# Edits to a helical minibinder against FtsK

Target, cell division protein FtsK from Bacillaceae: MSDQYLSDEIAEKHYEEAKEFVIAMQAASVSMMQRRFRIGYMSAAKIIDCLEENGIIGPYEGSKPRKILIQK

Starting binder, 90 residues: DDDDEEDEELLREMQEFAKDLEDSVERAGKAAKKSPDSAPKIKKALAYSESKLDDIMAKVEKSHDVELKKVLSILDSLVDRLFRIAESLL

Predicted starting complex, target first:
């Protein structure tokens, strides 16, 4: 499944910086990715999906924040 | 019918969230100016606010109610202000 998170060029471009940002903020959401990188919903959602697949963040929990599985 | 009742309840939730956000932004702004030690608490408030905003956006997307979309824009602006405060402390 590693090829899936590489299918969106905008998401791929920002992924490593997004990972560092999420760890520093200890928070992750689609909205945060849109704000930080000024990108559309689809690319932001893809970044979040990739972070979850790679074990950086936990699953969607509704109105509760996703868990950040990597500490600084 | 049932959609109108759901939209009315969602509107109340969004208005309550807006009041909480206004308070959070004010407190975060003051705390950040006083000390960078405020960063963990501000980041935590941001995490809850961003997550709640995402959930509300999904619910509003299902509705054609113009009032909900207007209030969503206000919520988004308030969360953006909180985000910028948290970002300034990185």
């Amino acid at each position: 499944m590693s090829d899936q998170y590489l299918s969106d060029e905008i998401a791929e471009k920002h992924y490593e910086e997004a990972k560092e940002f999420v760890i520093a903020m200890q928070a992750a959401s689609v909205s945060m990715m849109q704000r930080r990188f000024r990108i559309g919903y689809m690319s932001a959602a893809k970044i979040i999906d990739c972070l979850e697949e790679n074990g950086i963040i936990g699953p969607y929990e509704g109105s509760k924040p996703r868990k950040i599985l990597i500490q600084k | 019918d049932d959609d109108d009742e759901e939209d009315e309840e969602l509107l109340r939730e969004m208005q309550e969230f807006a009041k909480d956000l206004e308070d959070s932004v004010e407190r975060a702004g003051k705390a950040a100016k006083k000390s960078p030690d405020s960063a963990p608490k501000i980041k935590k408030a941001l995490a809850y606010s961003e997550s709640k905003l995402d959930d509300i956006m999904a619910k509003v997307e299902k509705s054609h109610d113009v009032e909900l979309k207007k209030v969503l824009s206000i919520l988004d602006s308030l969360v953006d202000r909180l985000f910028r405060i948290a970002e300034s402390l990185l």

The site combined a nonpolar patch (target Phe21, Ala24, Met25 and Met32), a basic stretch (Arg35, Arg36 and Arg38), the Ser29–Ser31 segment and a loop spanning Tyr60 to Pro65. The binder faced it with its second and third helices. All structures and outcomes were computed rather than measured, and real binding may differ.

Each round edited the parent sequence, the best design up to that point, and was compared with it.

## Round 1: E50M

The prediction for E50M was much worse binding. Binder Glu50, in helix 2, had hydrogen-bonded to target Ser31, rested against Met32 and formed a salt bridge with Arg35. With methionine, the binder could not be placed reliably. A long nonpolar chain probably suited this partly polar spot poorly.

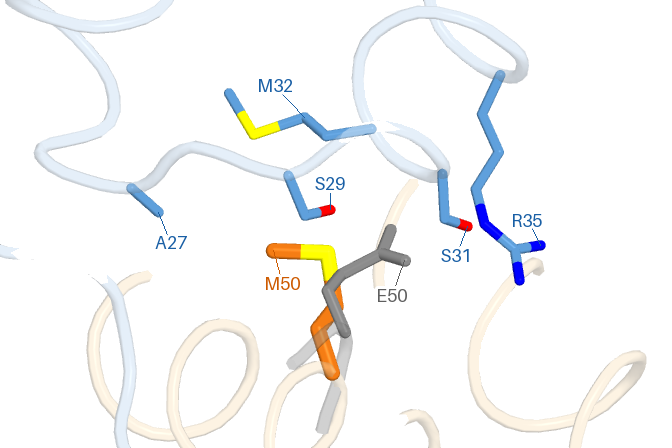
E50M near target Ser31, Met32 and Arg35, with the old side chain gray, the new one orange and target residues blue. Here and below, any dashes link polar atoms that lie close in one sampled model; some don't hold up in repeat predictions, and the text doesn't count them.

## Round 2: M57K

With M57K, predicted binding improved. Binder Met57, in helix 2, had made no consistent target contact, while lysine grazed target Ser31 and Gln34. A charged group may have suited this polar edge better, although such light contact explained little. M57K entered the parent sequence.

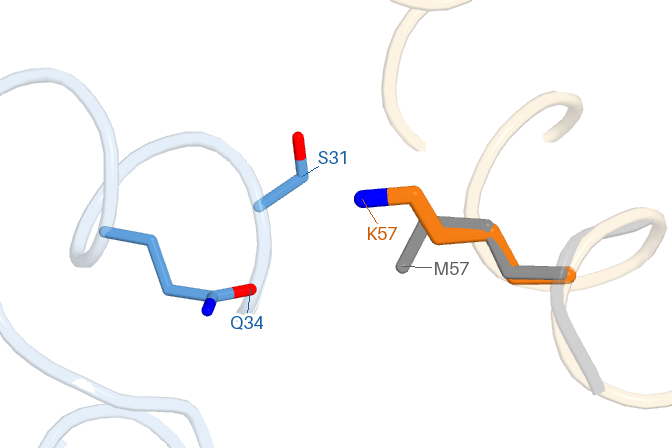
M57K with target Ser31 and Gln34.

## Round 3: A47Y, Y48S and D80N

For this binder, A47Y, Y48S and D80N were predicted to hinder binding severely. In helix 2, Ala47 had sat against target Pro65, with Tyr48 brushing the same loop; in helix 3, Asp80 had paired with target Arg35. The variant had no dependable bound arrangement. Crowding at Pro65 and the lost charge were both plausible causes, but could not be separated.

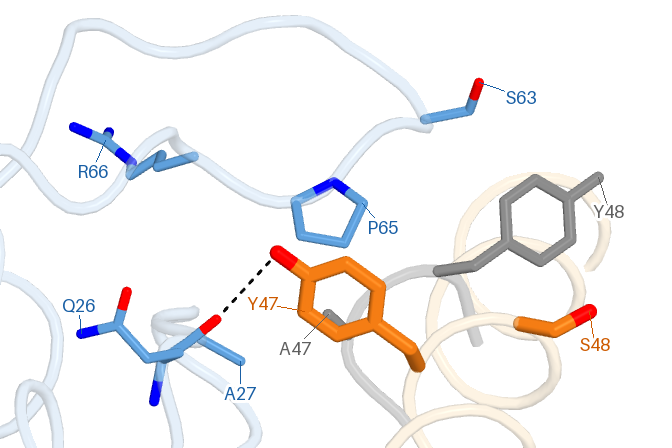
A47Y and Y48S near target Ala27, Ser63 and Pro65.

## Round 4: S51R

S51R gave far weaker predicted binding. Binder Ser51, in helix 2, had hydrogen-bonded to the backbone of target Ser63. Arginine bonded to the Gly62 backbone instead and lay along Tyr60 and Ser63–Pro65, while binder Asp55 lost its packing against target Gly62 and Ser63. The long, positive side chain may have disturbed the fit against this lysine-bearing loop.

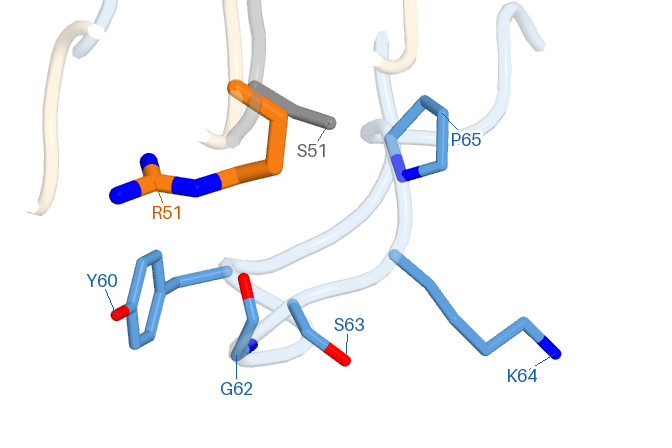
S51R with target Tyr60, Gly62, Ser63, Lys64 and Pro65.

## Round 5: K57N, F83E and L90I

When K57N, F83E and L90I were combined, predicted binding worsened. Binder Phe83, in helix 3, had covered target Phe21, Met32, Arg35 and Arg36; glutamate kept the Phe21 contact and formed a salt bridge with Arg35. Terminal binder Ile90 lost leucine's contact with target Phe21, and binder Asn57 only skimmed target Ser31. Reduced nonpolar coverage was a likely cause, though no edit was isolated.

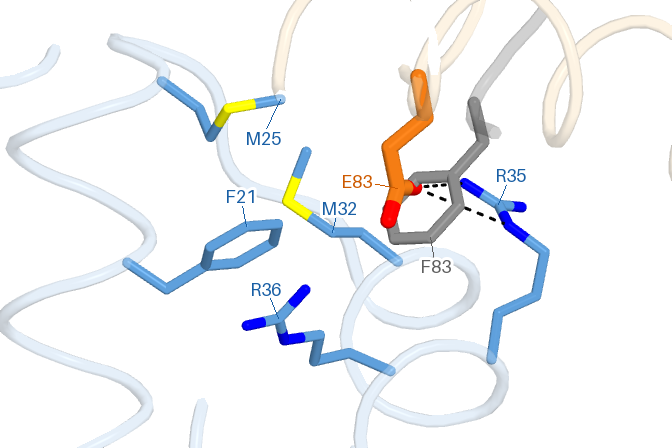
F83E with target Phe21, Met32, Arg35 and Arg36.

## Round 6: E50S

E50S was predicted to help binding. Binder Ser50 stayed against target Met32 but gave up glutamate's links to Ser31 and Arg35. Binder Asp54 gained a hydrogen bond to target Ser31, while binder Ser51 lost its bond to the Ser63 backbone. The salt bridge was thus dispensable, and the contrast with methionine suggested a preference for a small polar residue. E50S was carried forward.

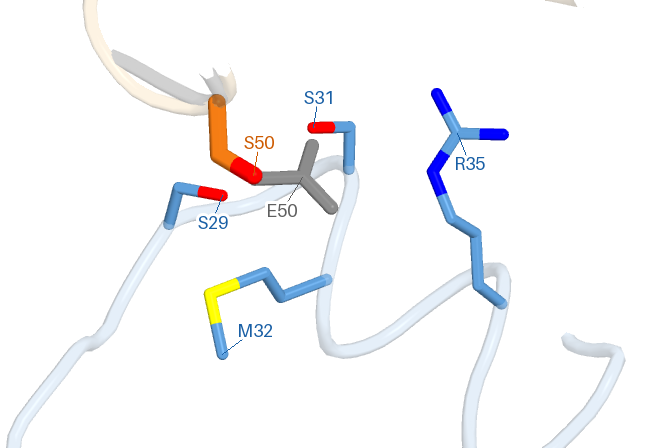
E50S with target Ser29, Ser31, Met32 and Arg35.

## Round 7: A58R

For A58R, the prediction was essentially no difference. Binder Ala58, in helix 2, had no stable target contact, whereas arginine lay against target Tyr60 and hydrogen-bonded to it. The cost of ordering a flexible side chain may have offset that gain. The edit was not retained.

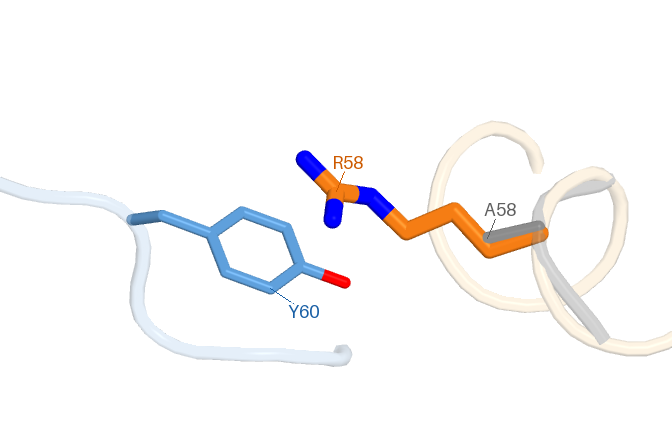
A58R with target Tyr60.

## Round 8: S49Y

Predicted binding declined with S49Y. Neither serine nor tyrosine at this helix 2 position of the binder engaged the target consistently, so the contacts did not explain the loss.

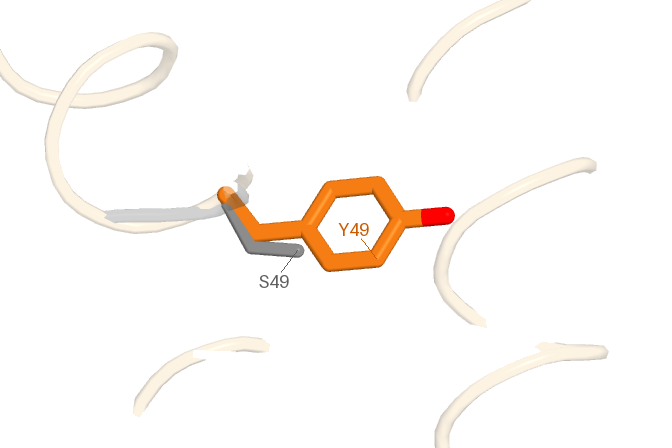
S49Y, with no target residue close enough to draw.

## Round 9: Q15K

For this binder, Q15K was predicted to be binding-neutral. It added a positive charge to helix 1, where neither side chain held a target contact. The parent sequence was kept.

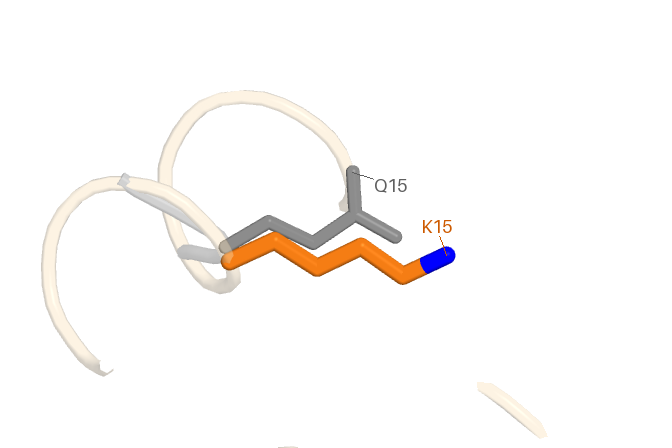
Q15K, with no target residue near enough to show.

## Round 10: A47T, Y48F and S51A

The prediction for A47T, Y48F and S51A was much worse binding. All the new helix 2 side chains touched target Pro65, with Phe48 resting on it more firmly than tyrosine had. Elsewhere, binder Leu46 and Ala86 lost target Met25, and binder Leu90 lost target Ala24. The edits may jointly have shifted the binder away from the nonpolar patch.

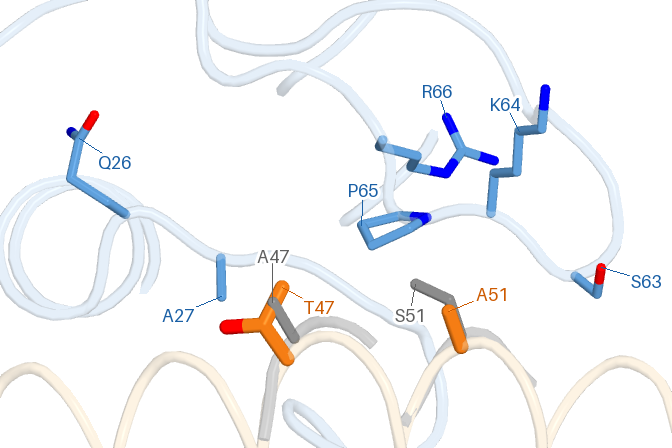
S51A and A47T near target Ala27, Ser63 and Pro65.

## Round 11: S51Q, L53E and V79G

With S51Q, L53E and V79G, predicted binding got better. Binder Gln51 kept serine's contact with target Pro65 and also reached Tyr60, without arginine's charge. Binder Glu53 formed a salt bridge with target Arg35, which leucine had only grazed, while Gly79 in helix 3 gave up most of valine's contact with that arginine. Binder Ser50 traded target Met32 for a hydrogen bond to Ser29.

The new charge pair and the Tyr60 contact were plausible contributors, but neither was tested alone. All three edits joined the parent sequence.

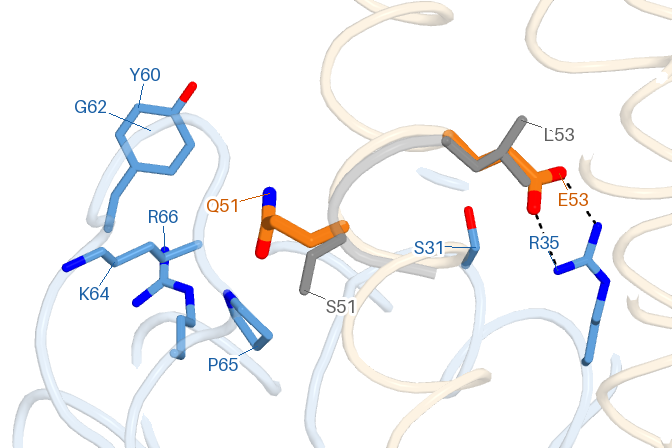
S51Q and L53E with target Arg35, Tyr60 and Pro65.

## Round 12: L68A, L75I and R81K

Together, L68A, L75I and R81K were predicted to be about neutral. In binder helix 3, Leu75 had lightly touched target Arg35 and isoleucine no longer did, while positions 68 and 81 lacked lasting target contacts throughout. None of the edits was kept.

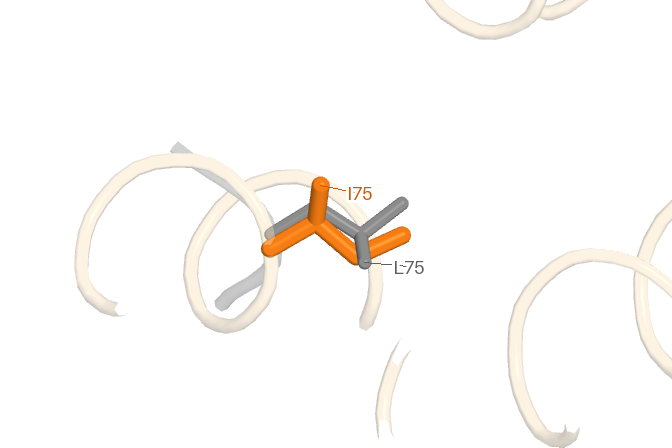
L75I, with no target residue within drawing range.

## Round 13: Q15K

Tried on the updated parent sequence, Q15K again made no appreciable predicted difference. This helix 1 position of the binder remained outside the interface, and glutamine was retained.

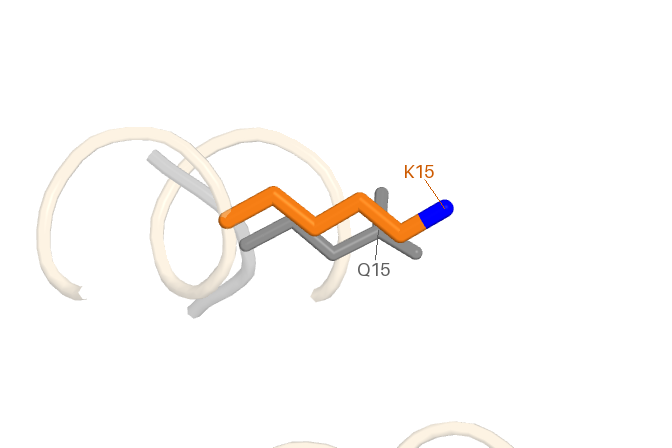
Q15K, with no target residue close enough to appear.

## Round 14: S24T

With S24T, predicted binding stayed about where it was. The edit added a methyl group in binder helix 1, with no persistent target contact before or after, and was not adopted.

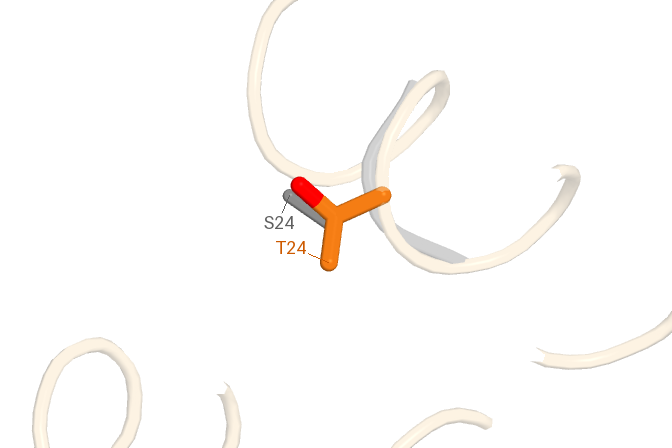
S24T, with no target residue near enough to draw.

## Round 15: K43H, D54S and D80E

For this binder, K43H, D54S and D80E were predicted to hinder binding. In helix 2, His43 stayed on target Met25 but lost lysine's hydrogen bond to the Ala24 backbone. Binder Ser54 kept aspartate's bonds to target Ser31 but lost Val30, while binder Glu80 preserved the salt bridge to target Arg35. Binder Leu46 and Ala86 also left target Met25. Weaker backbone anchoring may have contributed, though no single edit could be blamed.

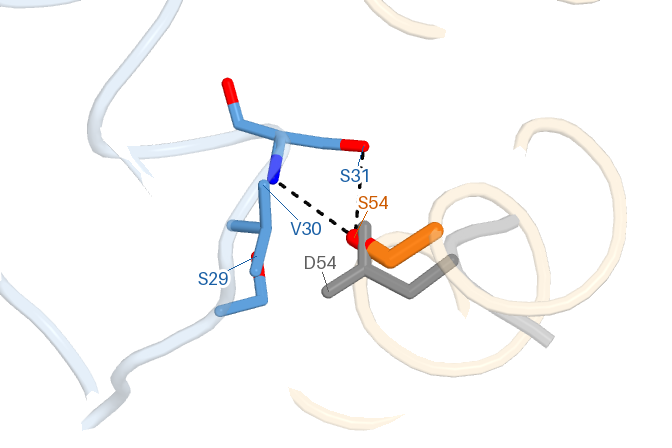
D54S with target Ser29, Val30 and Ser31.

## Round 16: L46A

L46A gave far worse predicted binding. Binder Leu46, in helix 2, had nestled against target Met25 and Met32, and alanine held neither. Binder Gln51 and Asp55 also lost their packing against target Tyr60. Shortening the side chain probably left a gap at the nonpolar patch and loosened the wider fit.

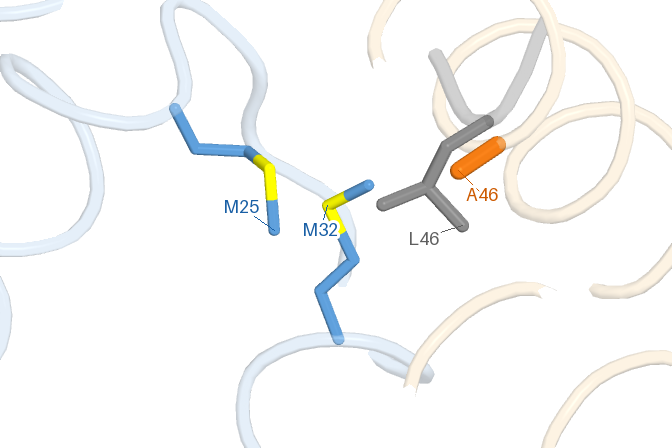
L46A with target Met25 and Met32.

## Round 17: D55A, E87H and L90I

When D55A, E87H and L90I were introduced, predicted binding worsened. Binder Ala55 lost aspartate's hydrogen bond to target Tyr60. Binder His87, in helix 3, gained contact with target Phe21, but binder Ile90 lost target Ala24, and binder Leu46 and Ala86 separated from target Met25. The losses presumably outweighed the gains, with each edit's share unknown.

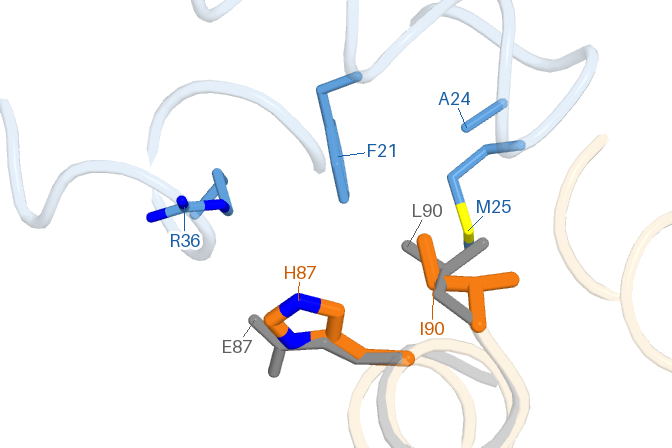
L90I and E87H with target Phe21, Ala24, Met25 and Arg36.

## Final design

The best design came from round 11 and carried E50S, S51Q, L53E, M57K and V79G. Its interface was modelled confidently, and its predicted binding was far better than the starting binder's.

Final sequence: DDDDEEDEELLREMQEFAKDLEDSVERAGKAAKKSPDSAPKIKKALAYSSQKEDDIKAKVEKSHDVELKKVLSILDSLGDRLFRIAESLL

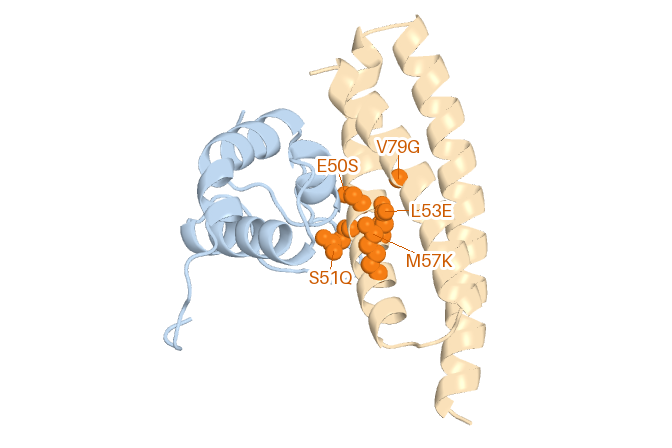
The final complex, with the target pale blue, the binder pale orange and side chains that differ from the start as orange spheres.

## What the predictions favored

The predictions favored nonpolar cover over target Phe21, Ala24, Met25 and Met32, supplied by binder Leu46, Phe83, Ala86 and Leu90. The evidence was clearest for a substantial hydrophobic side chain at position 46.

Around target Arg35, the favored design placed acidic groups at binder positions 53, 76 and 80. Along target Ser29–Ser31, it used small polar Ser50 and the hydrogen-bonding Asp54 and Lys57, while binder Lys43 anchored to the target Ala24 backbone. The target's Tyr60–Pro65 loop was met by small Ala47, aromatic Tyr48, neutral polar Gln51 and hydrogen-bonding Asp55. Apart from positions 50 and 57, these choices rested on contacts and combined edits.

The binder edits to avoid, on these predictions, were alanine at 46, tyrosine at 49, methionine at 50 and arginine at 51. Combinations that loosened the hold on target Met25 also fared poorly, and added contacts alone did not ensure better predicted binding.